Interviewer: The target is a bacterial mobilisation domain-containing protein from Actinomycetes: MTDQNLDAWQFTCRLNADRADYVRALSDRLEISAAETVRLALDVLTDRVPPSVLEELRELPPETRKELARLTQEVNKIGTNVNQAVRAVNTRVVDEMFILEAEEDGADPEEIEKKRAELGDLRAVIKREMQEVFLELVRLRGELEAACQS

The starting design is a 72-residue minibinder: SSTIKEYLREIKEHVEELLEMVKELIASVDEDDDEDDDDEERKEEREEEKELYEKIEKGLEIILEILDAFLQ

Backbone model:
């Protein structure tokens, strides 16, 4: 049994010939790795990307496929980070209420200060993730604007 | 080209959902409008958070405008 960090999970599986051929063909057309192709398929499975997008991507010209896949991946990254920020904001609200209640109940001031430091750490994480979203948006905008001018 | 437009419409819908979520985050910061005013450090952090969310909101709006241009 692995004691690896659940934030990043690594596993190995065997693909039959049909699935392996599909992954290779899509990876070649999109000019992305096999691992990235599997991650895209998982995005379809989790309703981040509709299944018909994969079928159409196989038939599009290679340059168009690459640009569309990149757009999809950027939007999915943004969505993941926004969802994480929403969950972290909800956690922050609950923790702030807990601190106020603990202060009214006469909790140890050192323990209250420790909890406030943990909220600061949580806020720093939220800020870092949303700053990455902003940078991803700037990059995506630049790519789309360049495509418009072609 | 019309096939590409179908995919771009689905991506646009996803971006619209994200925009609504970010608008809700901004509104939640505005609702928190001074019950902790005697904690200056918290107030500054909330203002920084709101500014970042507003930048993200504007970025998403620009992406939607560009997607609309592709969909014409």

How does it sit?

Designer: Its two helices lie along a largely helical site. On the first, Y7, I11, L18 and L25 follow the target's surface from L68 to V89. On the second, L52, I56, I63 and F70 cover the target's M130 to C148. Binder glutamates also pair with the target's R92, R123 and K127. Both the structures and the effects on binding are computed predictions, not measurements.

Interviewer: What does I62E do, on the second helix?

Designer: Predicted affinity stays about the same. The isoleucine rests against the target's R141, and the glutamate forms a salt bridge with it instead. The trade appears even, so the starting design remains the incumbent, the best so far.

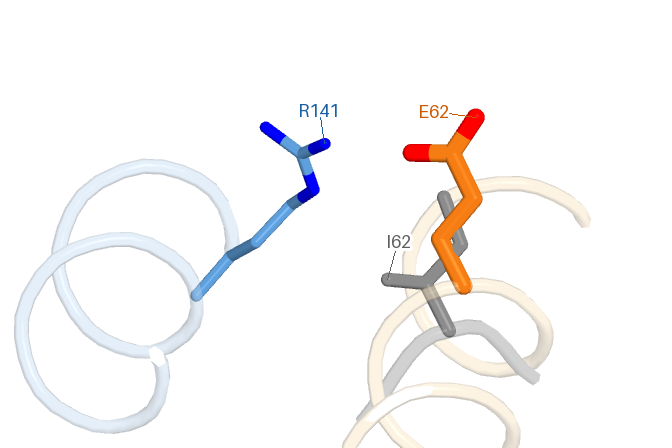
I62E beside the target's R141, with the old side chain gray, the new one orange and target residues blue. Here and below, any dashes link polar atoms that lie close in one sampled model; the text follows the consensus of the predictions, so the two can differ.

Interviewer: And I63V, next door?

Designer: There is little change in predicted affinity. The shorter valine keeps the target's L140, gives up L137 and R141, and picks up L144. The binder's T3 and Y7 also gain contacts, but I63 stays.

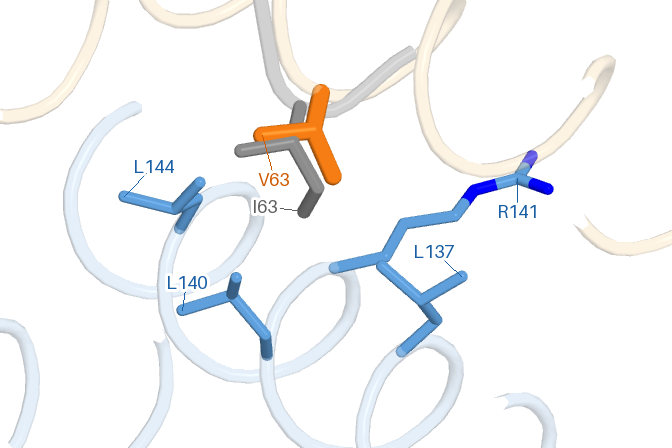
I63V with the target's L137, L140, R141 and L144.

Interviewer: How about R42K, earlier in that helix?

Designer: Predicted affinity holds level. Arginine sits near the like charges of the target's R116 and R123, while lysine makes no steady contact. Any relief may be offset by the binder's E45 losing its salt bridge to R123. The incumbent stands.

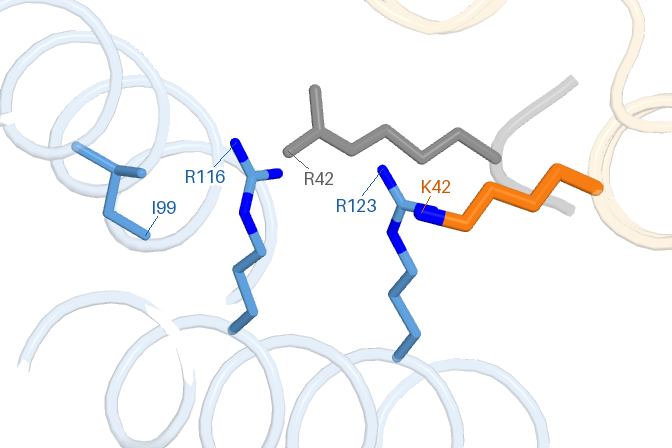
R42K with the target's I99, R116 and R123.

Interviewer: What happens with E45K?

Designer: Predicted affinity decreases, so it is dropped. Reversing the charge replaces a salt bridge to the target's R123 with one to D95. The pose shifts, and although the binder's T3 and I4 gain contacts, its E48 loses the target's K127. An acid probably suits this basic patch better.

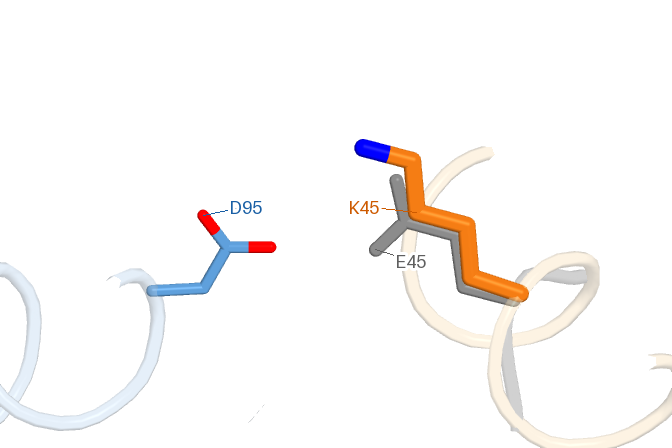
E45K and the target's D95, with the old binder laid onto the new pose.

Interviewer: And E48Q?

Designer: It leaves predicted affinity essentially unchanged. The neutral glutamine only grazes the target's K127, where glutamate makes a salt bridge, so that pairing seems dispensable on its own. The incumbent keeps E48.

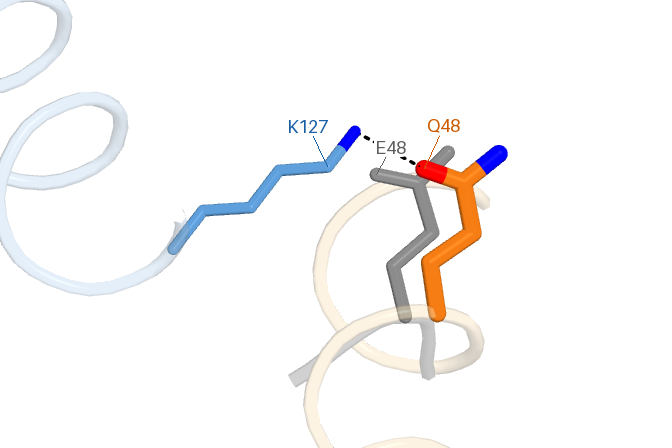
E48Q beside the target's K127.

Interviewer: What about L18I, in the first helix?

Designer: Predicted affinity increases sharply, making this design the incumbent. Isoleucine keeps leucine's contacts with the target's I78 and G79 and adds V82. It branches closer to the backbone, which may fit the shallow surface around that glycine better. The binder's D32 also gains a salt bridge to the target's R92.

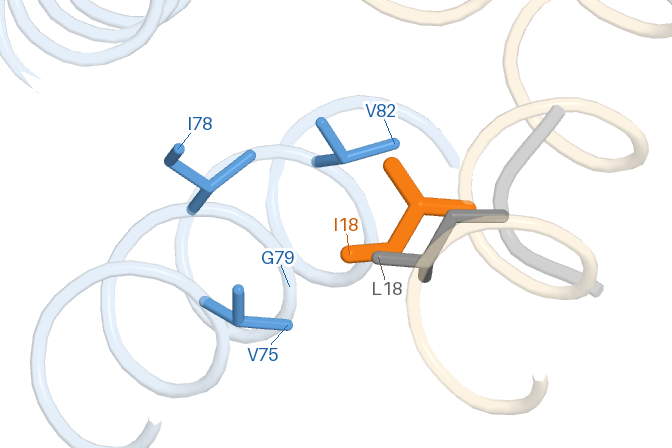
L18I with the target's V75, I78, G79 and V82.

Interviewer: What does E10D do to that incumbent?

Designer: Predicted affinity hardly moves. The glutamate has no steady partner, and the shorter aspartate merely brushes the target's P50. It is not carried forward.

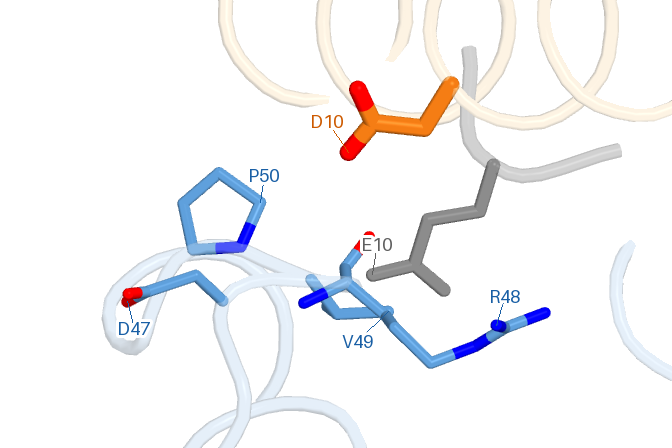
E10D with the target's D47, R48, V49 and P50.

Interviewer: Back at position 62, what about I62Q?

Designer: The predicted affinity is comparable, and I62 stays. Glutamine lies against the target's R141 and hydrogen bonds to it, while the binder's D32 loses its bridge to R92. Nonpolar, acidic and neutral polar side chains all seem acceptable here.

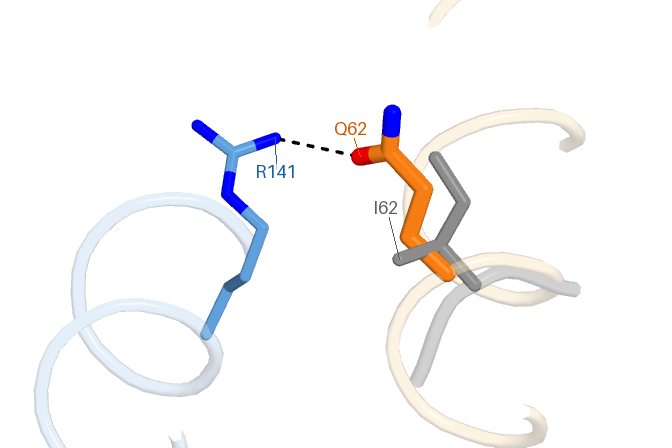
I62Q beside the target's R141.

Interviewer: How does L25S fare, on the first helix?

Designer: Predicted affinity decreases steeply, and the mutation is discarded. Leucine nestles against the target's V86 and V89. With serine, the binder has no reliable modelled placement, so I can only infer that a small polar group cannot replace that hydrophobic packing.

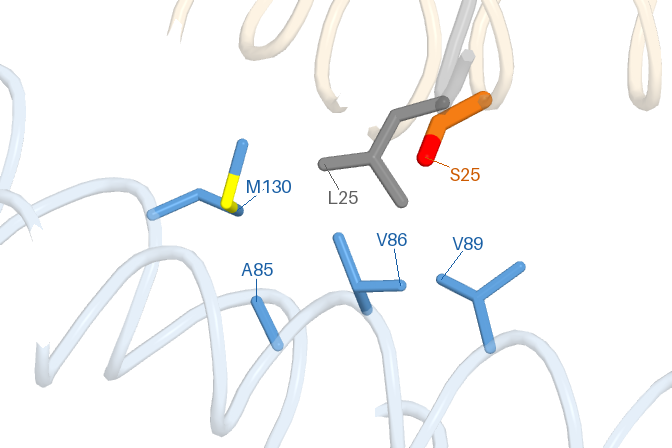
L25S with the target's A85, V86, V89 and M130.

Interviewer: And R42Y?

Designer: No real difference in predicted affinity emerges. Tyrosine replaces a like-charge encounter with the target's R123 by packing and a hydrogen bond. That sounds favorable, and the contacts don't explain the lack of gain. R42 remains.

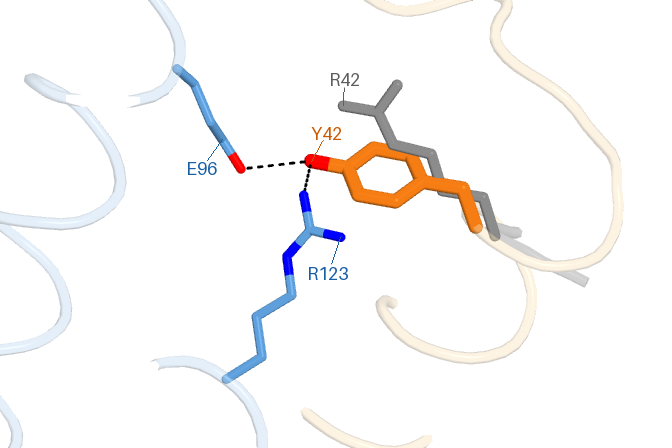
R42Y with the target's E96 and R123.

Interviewer: What about L25Y?

Designer: It brings a large decrease in predicted affinity. Again no dependable pose replaces the one with leucine against the target's V86 and V89. Since both serine and the bulky tyrosine fare badly, the site probably needs a nonpolar side chain of about leucine's size. The incumbent keeps L25.

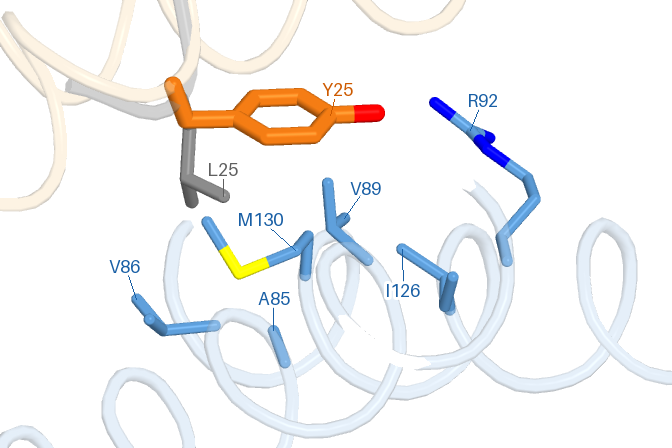
L25Y laid onto the earlier design's pose, with the target's A85, V86, V89, R92, I126 and M130.

Interviewer: What if E10D is combined with I66V, on the second helix?

Designer: Predicted affinity decreases, and neither is kept. Position 10 has no steady contact either way, and valine, like isoleucine, touches the target's L144. Because E10D alone makes little difference, suspicion falls on I66V. The smaller side chain may pack less fully, though the contacts don't show it.

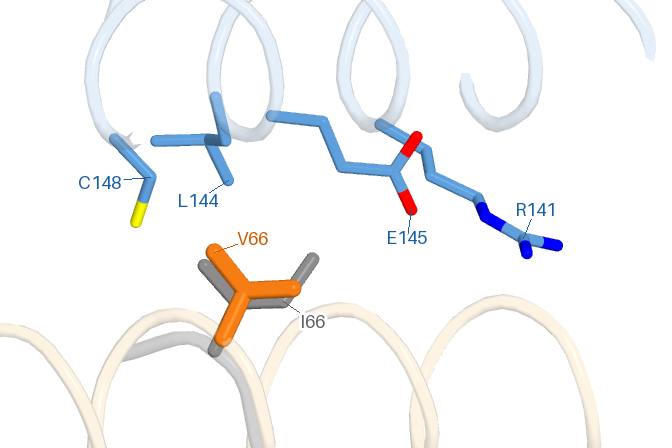
I66V with the target's R141, L144, E145 and C148.

Interviewer: And L8Y together with E13G, both in the first helix?

Designer: Predicted affinity increases, and both mutations enter the incumbent. Tyrosine reaches the target's L68, where leucine has no steady contact, while the binder's I11 loses the target's L71. Position 13 has no steady partner before or after. The ring's added packing is a plausible explanation, but neither mutation appears alone, so neither can take the credit.

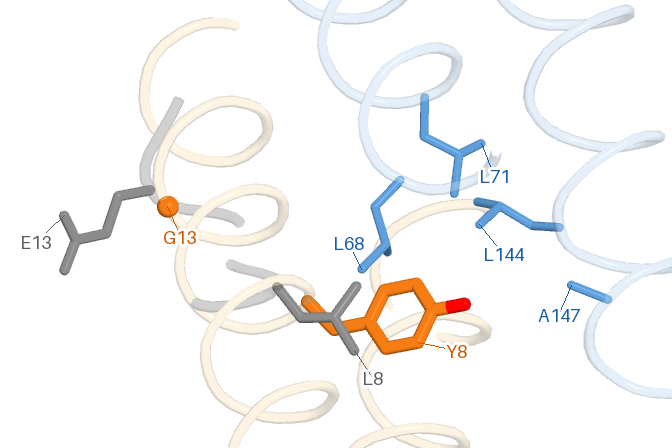
L8Y and E13G, with the target's L68, L71, L144 and A147.

Interviewer: What does E6D do, nearer the N-terminus?

Designer: Predicted affinity is much as before. In the incumbent, E6 forms a salt bridge with the target's R58, which the shorter aspartate loses. The bridge apparently contributes little, and the incumbent is unchanged.

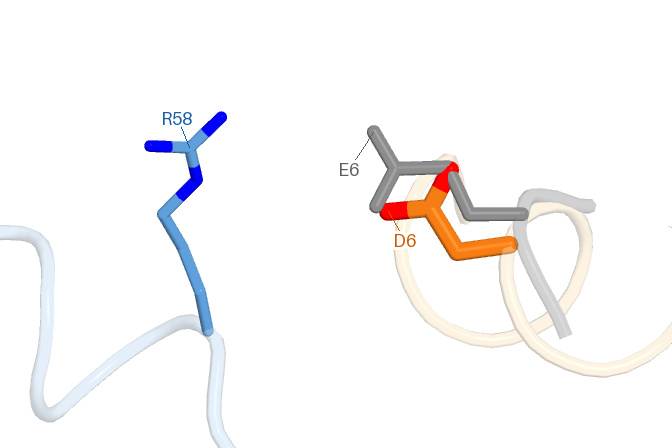
E6D beside the target's R58.

Interviewer: How about D32E, at the other end of that helix?

Designer: An increase in predicted affinity makes this the new incumbent. By this stage D32 has no steady contact. Glutamate, one carbon longer, bridges to the target's R92 and R123 and rests on V93. That reach seems to outweigh the nearby like charge of the target's E96. Elsewhere, the binder's L52 gains the target's K127, while its I63 and F70 lose L137 and A147, respectively.

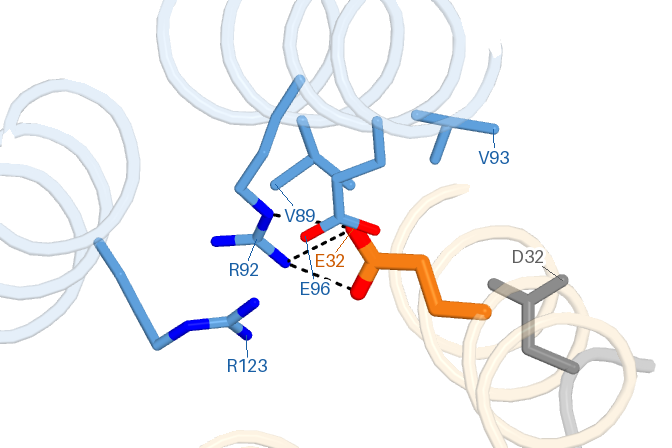
D32E with the target's V89, R92, V93, E96 and R123.

Interviewer: And Y53W, on the second helix?

Designer: Predicted affinity decreases, so Y53 stays. Tryptophan keeps tyrosine's contact with the target's M130 and adds A85 and V89. Despite some other gains, the binder's V22, L25 and E32 lose their respective contacts with the target's V82, A85 and V93. The larger ring may crowd the first helix away from the surface.

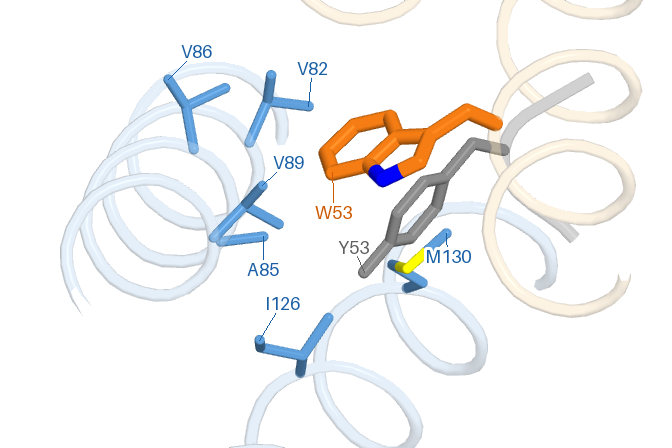
Y53W with the target's V82, A85, V86, V89, I126 and M130.

Interviewer: What happens with T3A, near the N-terminus?

Designer: Predicted affinity is about equal. Threonine touches the target's L60, whereas alanine lies against its E56 and L57, with a backbone hydrogen bond to E56. The binder's E6 and Y7 gain packing, and its E10 approaches the like charge of the target's E36. This end seems to allow different arrangements, and T3 is retained.

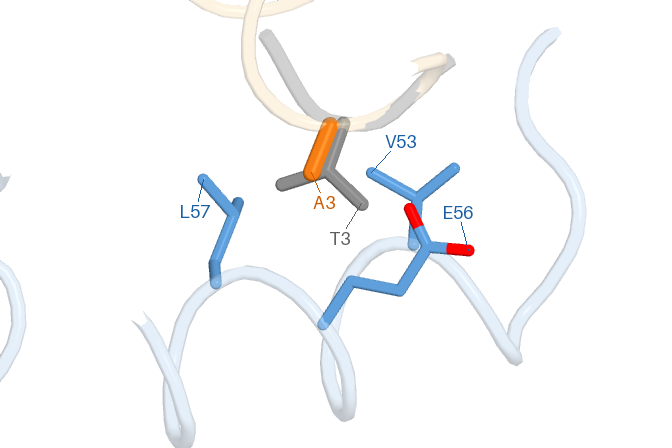
T3A and the target's V53, E56 and L57, with the old binder laid onto the new pose.

Interviewer: Which design is best overall?

Designer: The one carrying L8Y, E13G, L18I and D32E. Its interface is confidently modelled, and its predicted affinity is far above the starting design's.

Its sequence is: SSTIKEYYREIKGHVEEILEMVKELIASVDEEDDEDDDDEERKEEREEEKELYEKIEKGLEIILEILDAFLQ

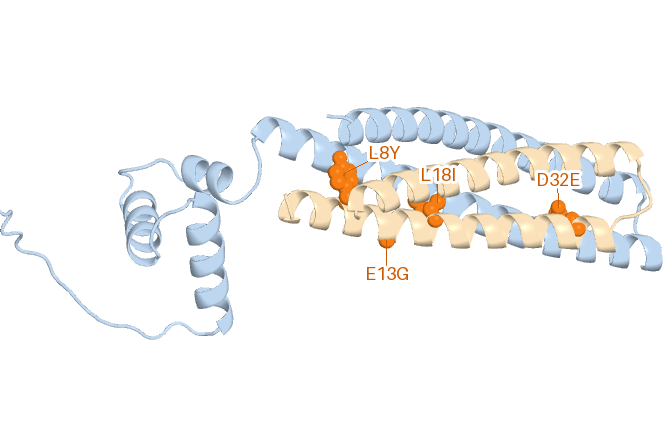
The final complex, with the target pale blue, the binder pale orange and side chains that differ from the start as orange spheres.

Interviewer: What does this target want from a binder?

Designer: The predictions favor closely fitted hydrophobic side chains: isoleucine at binder position 18 against the target's I78, G79 and V82, and leucine at 25 against its A85, V86 and V89. On the second helix, the binder's L52, Y53, I56, I63 and I66 cover the target from M130 to L144. Tyrosine at 8, against the target's L68 and L144, is favored in company with G13.

Near the target's R92 and R123, the predictions favor acids, with glutamate's reach at binder position 32. Binder positions 3, 6, 10, 42, 48 and 62 tolerate the individual mutations tried, and an extra salt bridge or hydrogen bond is no guarantee of a gain. The changes to avoid, as modelled, are serine or tyrosine at 25, lysine at 45, tryptophan at 53 and probably valine at 66.